Tuning a nanobody against a lasso peptide biosynthesis B2 protein

The target, a lasso peptide biosynthesis B2 protein from Xanthomonadaceae: MQKPLGHYTEVVAIVLAAKLRLELLPFAQVLDRVARGRRSAGVWNASSPAPEEDRLIRAAAVFRQVRLFVPVGMRCLIDSLALVKFLQKRKLHANIVFGVAIDPFSAHCWVQAGDLVLNDTLGNVASHIPIRVV

The starting nanobody: QVQLQESGGGLVQAGDSLRLSCTTSGSLFRLMAMGWFRQAPGEEREFGASITSRGRTNYADSVKGRFTISRDNAKNTVYLQMNSLKAEDTAVYYCAARIRTVFEPTSPYDYWGQGTQVTVSS

Predicted complex (target, then binder):
Amino acid sequence: MQKPLGHYTEVVAIVLAAKLRLELLPFAQVLDRVARGRRSAGVWNASSPAPEEDRLIRAAAVFRQVRLFVPVGMRCLIDSLALVKFLQKRKLHANIVFGVAIDPFSAHCWVQAGDLVLNDTLGNVASHIPIRVV
Amino acid sequence: QVQLQESGGGLVQAGDSLRLSCTTSGSLFRLMAMGWFRQAPGEEREFGASITSRGRTNYADSVKGRFTISRDNAKNTVYLQMNSLKAEDTAVYYCAARIRTVFEPTSPYDYWGQGTQVTVSS
Repeated sequence: MQKPLGHYTEVVAIVLAAKLRLELLPFAQVLDRVARGRRSAGVWNASSPAPEEDRLIRAAAVFRQVRLFVPVGMRCLIDSLALVKFLQKRKLHANIVFGVAIDPFSAHCWVQAGDLVLNDTLGNVASHIPIRVV
Repeated sequence: QVQLQESGGGLVQAGDSLRLSCTTSGSLFRLMAMGWFRQAPGEEREFGASITSRGRTNYADSVKGRFTISRDNAKNTVYLQMNSLKAEDTAVYYCAARIRTVFEPTSPYDYWGQGTQVTVSS
């Protein structure tokens, strides 16, 4: 039941950094940091190894399990920023998708690697119209 | 909001080739899996080919080796190259799109085009 100490401290640091950046920086700058982090992690590999999807699924699962024990409120934006950063540190690439629903209005975001959503259900995703991809 | 529009259908002779195109509206194309389905008169719609956002393809046995699915993300377009056409390939061809999640890895196609008729005369 205990998680490796390194993962817990890493996830805490990433989540807190995401939360702090959202509180202190313009939103456009937060998104620009996501894009810059993706470029700095190297080329989005054209010769993707066959198991890259498996690595994405496993890394997202580790993040999700550890995240349950982090004492910061769960919000789609903080968690999406944190998950993308967690993946980038493992040289895995994903996008944040922002969507809106109409009647009633709702804004939501999630993390998507290609056609695979990593941190939400199809019901939540399908109920929102995507308006931006970072 | 995702709208799919097929084109390229028509009447051809057995043995001919034909290329179908499907264009999408919206910004999410490169993050969707795409597929081609077909429905002959009086029959159920059947899977033909699919391509993931990263380019991995899958084919029904009935078209394998004759049909090739491809995508061009810059043009928001998926293609179906159909070679060595047979009378049995006569059908309405539908473009479809989907997204998957780690919680629901086998999900239906949620976005469909209106279809384009392909008729192969013998």

The site centres on the target's loop from A113 to T121, bordered by strand residues such as V97, Q112 and P130 and helix residues such as E53, R64 and L122. Numbering runs sequentially along each chain, not by an antibody scheme. All structures and binding outcomes here are predictions, with no experiments behind them. Each design is built from, and compared with, the best so far, called the incumbent.

How do S53Y, R100Y and V102I together look for binding?

Result: Very poor; predicted binding deteriorates sharply. The binder's R100 forms salt bridges with target E53 and D115, which tyrosine replaces with neutral hydrogen bonds. Binder Y53 loses some of serine's hydrogen bonding to D115, while I102 keeps valine's contacts. Weaker pairing with this acidic patch is a likely cause, though the substitutions are not tested separately.

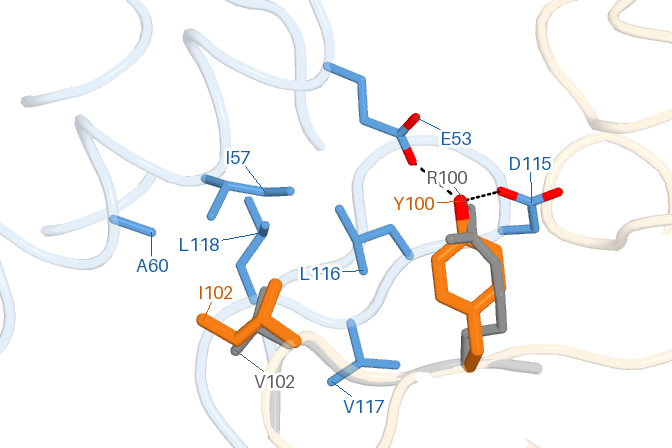
R100Y and V102I near target E53, D115, L116 and L118, with old side chains gray, new ones orange and target residues blue. Throughout, dashed lines are the polar contacts of just the one model drawn; the text follows the consensus of the predictions, so the two can differ.

Should the design with R56K, R100Q and E104K bind worse than the incumbent?

Result: Yes, it is predicted to bind far worse. In the incumbent, R56 only grazes the target, R100 pairs with its acids, and E104 hydrogen-bonds to the backbone of target L122. The new design finds no reliable placement, so blaming the charge changes at binder positions 100 and 104 remains a guess.

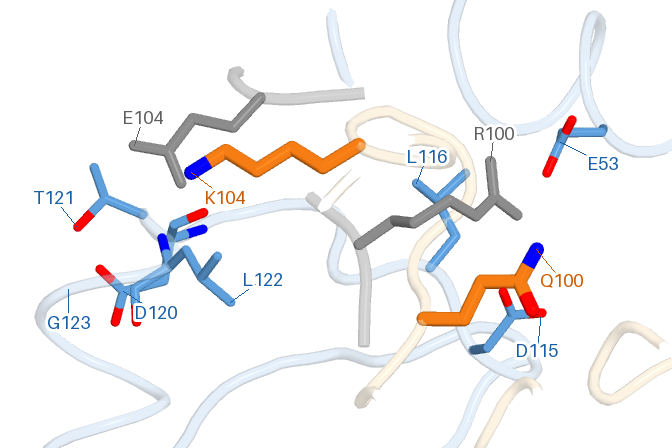
R100Q and E104K laid onto the incumbent's pose, near target E53, D115 and L122.

Would a design with S53N, R54I and E104W outcompete the incumbent?

Result: No, it is expected to lose badly. Binder N53 gives up serine's hydrogen bonds to target D115, I54 cannot keep arginine's salt bridge to target E52, and W104 lets go of target L122. These polar losses probably outweigh a new salt bridge from binder R98 to D115.

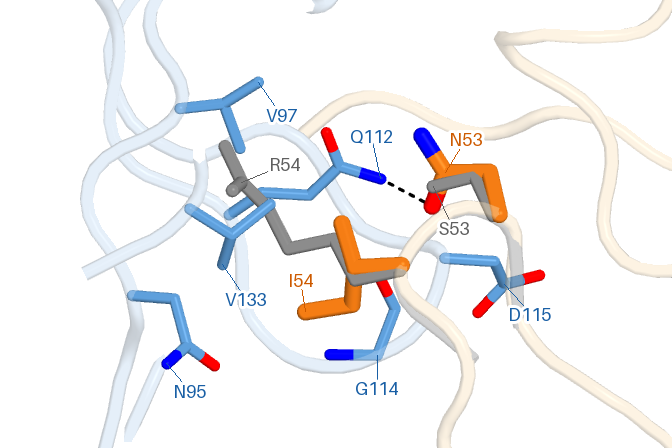
R54I and S53N near target N95, Q112, G114 and D115, with the old binder laid onto the new pose.

Does R98Y give the target a stronger partner?

Result: No, a roughly equivalent one in the prediction. Arginine and tyrosine both merely brush target D115, which may explain the indifference. The starting nanobody remains the incumbent.

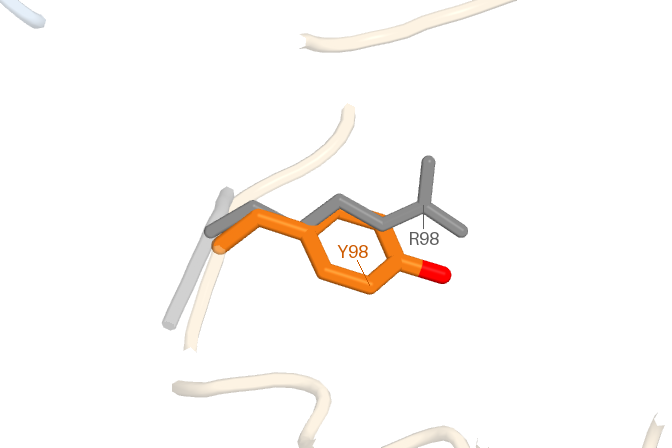
R98Y, with no target residue close enough to be drawn.

Is the design with M32L, A33T and D110H better, worse or the same?

Result: Better in predicted binding, and it becomes the incumbent. Binder T33 keeps alanine's packing against target D115 and adds a hydrogen bond, as its hydroxyl allows. Binder H110 settles against target L122, which aspartate hardly reaches, while L32 stays marginal. Around D115, binder L31 gains a backbone hydrogen bond and R98 a salt bridge, although S53 loses contacts. No single substitution can claim the gain.

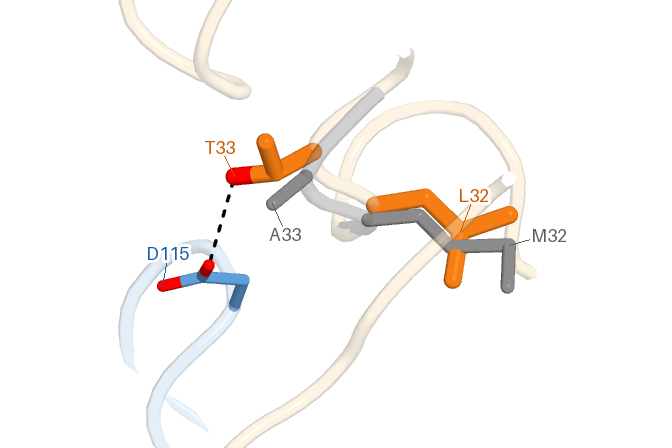
A33T and M32L near target D115.

How does L28T look for binding?

Result: Poor; modelled binding deteriorates. Leucine spans target V97 and P130, whereas threonine reaches only P130, and nearby binder L31 loses contacts with target N95 and D115. A short, polar side chain seems to cover this hydrophobic surface inadequately.

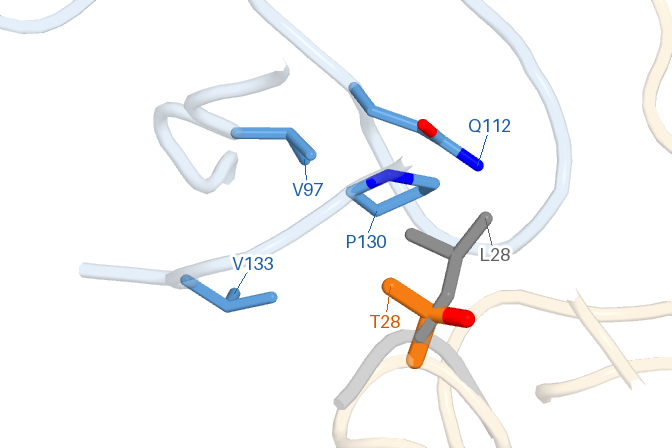
L28T near target V97, P130 and V133.

Should the design with L31K, I99V and R100I bind worse than the incumbent?

Result: Yes, it is predicted to be worse. Binder I100 keeps the backbone hydrogen bonds to target D115 and V117 but forfeits arginine's salt bridges. Binder K31 hydrogen-bonds to target N95 but leaves V133, and binder V99 gains packing on target V117. The missing charge at position 100 is a plausible contributor.

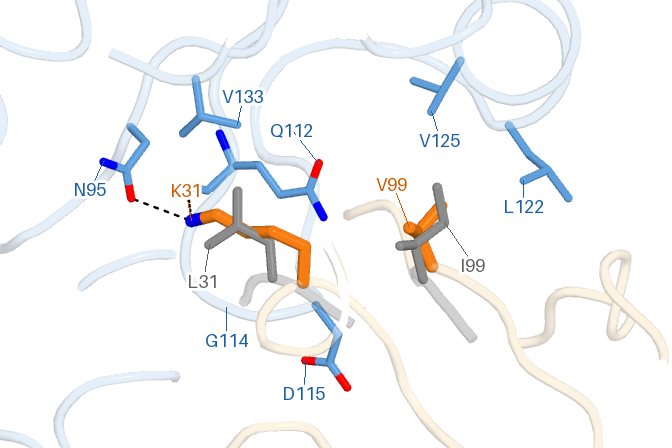
L31K and I99V near target N95, Q112, L122 and V133.

Would the L28F design outcompete the incumbent?

Result: Yes, it is expected to, and L28F is carried forward. Phenylalanine retains target V97 and P130 and also reaches V133, while binder V2 comes against P130. Some contacts with target D115 are traded along the way. Taken with L28T, this suggests that the patch favors a large hydrophobic side chain.

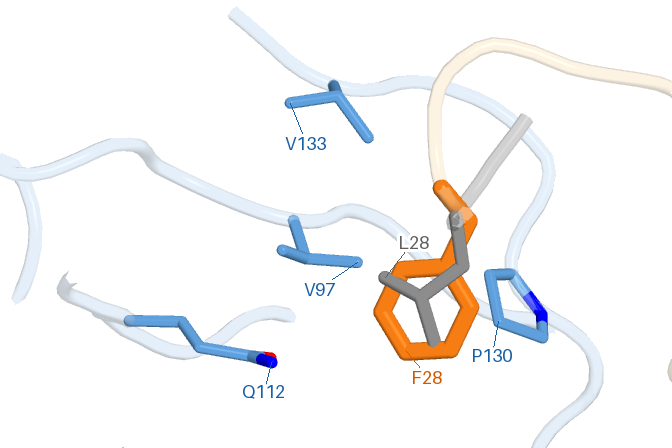
L28F near target V97, P130 and V133.

Do I99T, R100Y and Y111F give the target a stronger partner?

Result: No, a weaker one, as computed. Binder Y100 preserves the backbone pairing but loses the salt bridges to target E53 and D115. Binder T99 loosens from target L122 and V125, and position 111 remains peripheral. Removing arginine is again a suspect, though not an isolated one.

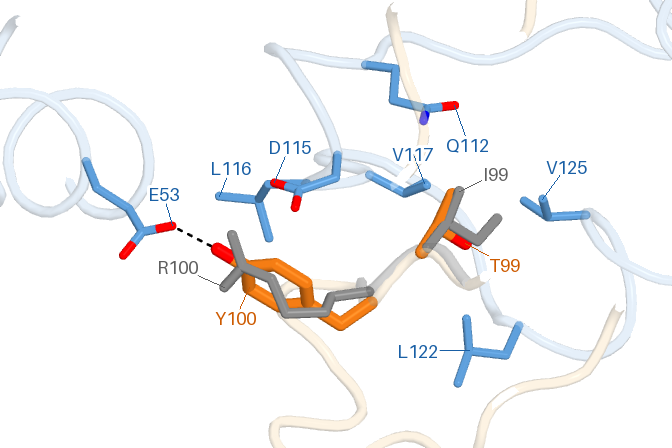
R100Y and I99T near target E53, D115, L122 and V125.

Is I99A better, worse or the same for binding?

Result: About the same by prediction, so the incumbent stays. Alanine surrenders isoleucine's packing against target L122 and V125, while contacts shift at binder F28, R100 and T101. Either that packing contributes little or the shifts compensate.

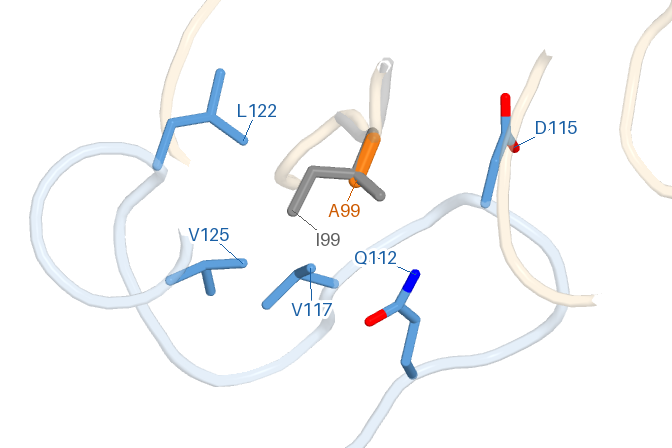
I99A near target V117, L122 and V125.

How do I99V, T101S and F103L together look for binding?

Result: Promising; predicted binding improves, and this design becomes the incumbent. Binder V99 rests on target V117 instead of L122 and V125. Binder S101 sheds some packing but hydrogen-bonds to the backbone of target D120. Binder L103 stays against target R64 and D120 while leaving T121. Smaller side chains may let this CDR3 loop sit more comfortably, but the contacts do not single out a cause.

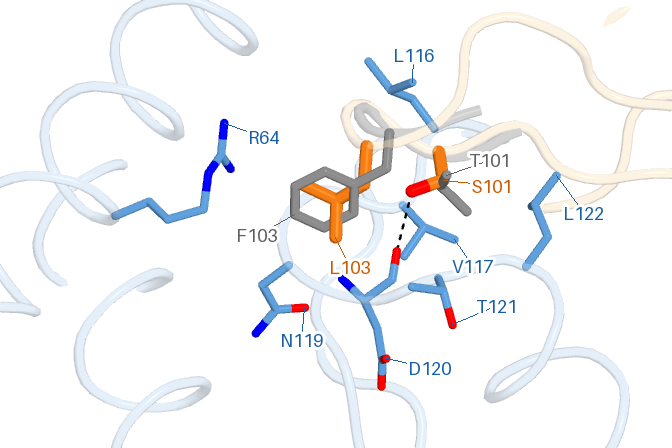
T101S and F103L near target R64, D120, T121 and L122.

Should L103N bind worse than the incumbent?

Result: Yes, worse in the model. Leucine lies against target R64 and D120, whereas asparagine finds no lasting contact. Charged residues also have carbon-rich stretches, and a nonpolar side chain probably suits these better than a polar amide does.

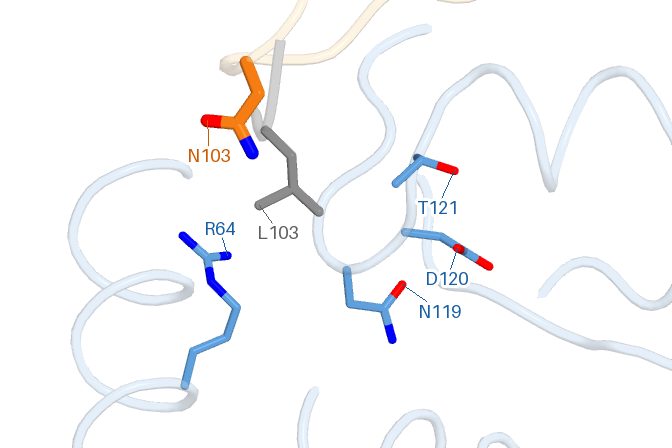
L103N near target R64, N119 and D120.

Would a design with R30G, N58D and T106D outcompete the incumbent?

Result: No, it is predicted to lose by a wide margin. None of these binder positions has much target contact before or after, so direct contacts do not explain the drop. Elsewhere, binder F28 slips off target V97, and binder V2 off P130. Glycine may loosen the CDR1 loop, and the more negative overall charge may suit an acidic site badly.

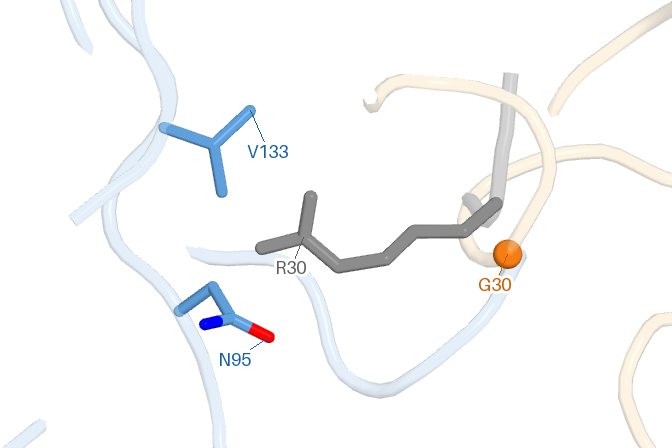
R30G near target N95 and V133.

Does S27T give the target a stronger partner?

Result: No, its predicted binding is about equivalent, and the incumbent stays. Serine rests on target V133 and threonine only skims it, suggesting that this contact matters little.

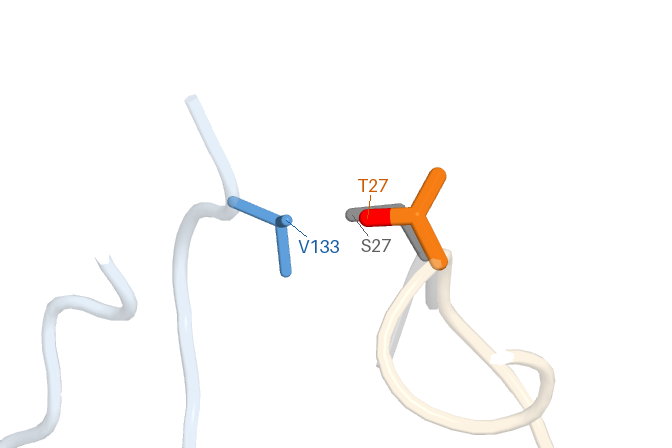
S27T near target V133.

Is L31M better, worse or the same for binding?

Result: Worse, as modelled. Methionine keeps the packing and backbone hydrogen bond with target Q112 and picks up N95, but loses G114 and V133. Branched leucine appears to fit here better than a longer, more flexible chain.

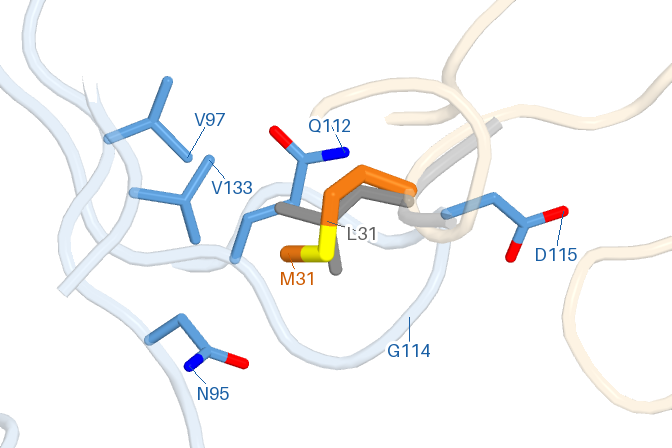
L31M near target N95, Q112, G114 and V133.

The best design overall carries L28F, M32L, A33T, I99V, T101S, F103L and D110H. Its interface is confidently modelled, and it is predicted to bind far better than the starting nanobody.

Its sequence: QVQLQESGGGLVQAGDSLRLSCTTSGSFFRLLTMGWFRQAPGEEREFGASITSRGRTNYADSVKGRFTISRDNAKNTVYLQMNSLKAEDTAVYYCAARVRSVLEPTSPYHYWGQGTQVTVSS

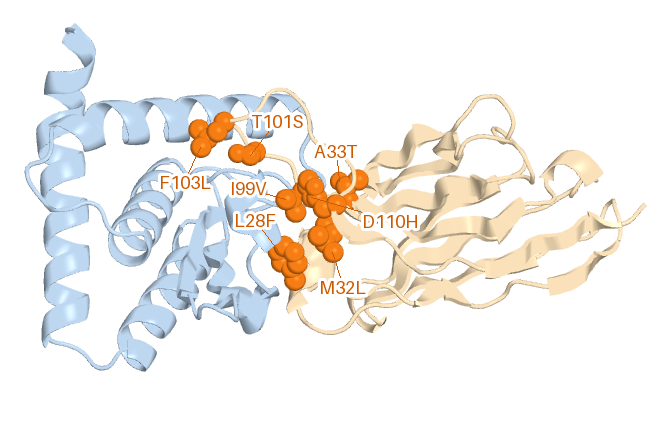
The whole final complex, with the target pale blue, the binder pale orange and side chains that differ from the start as orange spheres.

What does this target want from a binder? The predictions favor a CDR3 whose backbone, at R100 and V102, pairs with target D115 and V117, with the arginine bridging to E53 and D115. Every design replacing R100 fares worse, although each also changes other positions. Small hydroxyl side chains at binder positions 33, 53 and 101 supply hydrogen bonds to the target loop, while R54 and E104 engage target E52 and L122 respectively.

The clearest preferences, from single substitutions, are hydrophobic: phenylalanine at binder position 28 over target V97 and P130, leucine at 31 against target Q112 and V133, and leucine at 103 against target R64 and D120. Binder positions 27, 98 and 99 tolerate the single changes tried. The predictions argue against small polar residues at 28 or 103, long flexible ones at 31, and combinations that strip polar contacts from the target's acids or make the binder markedly more negative.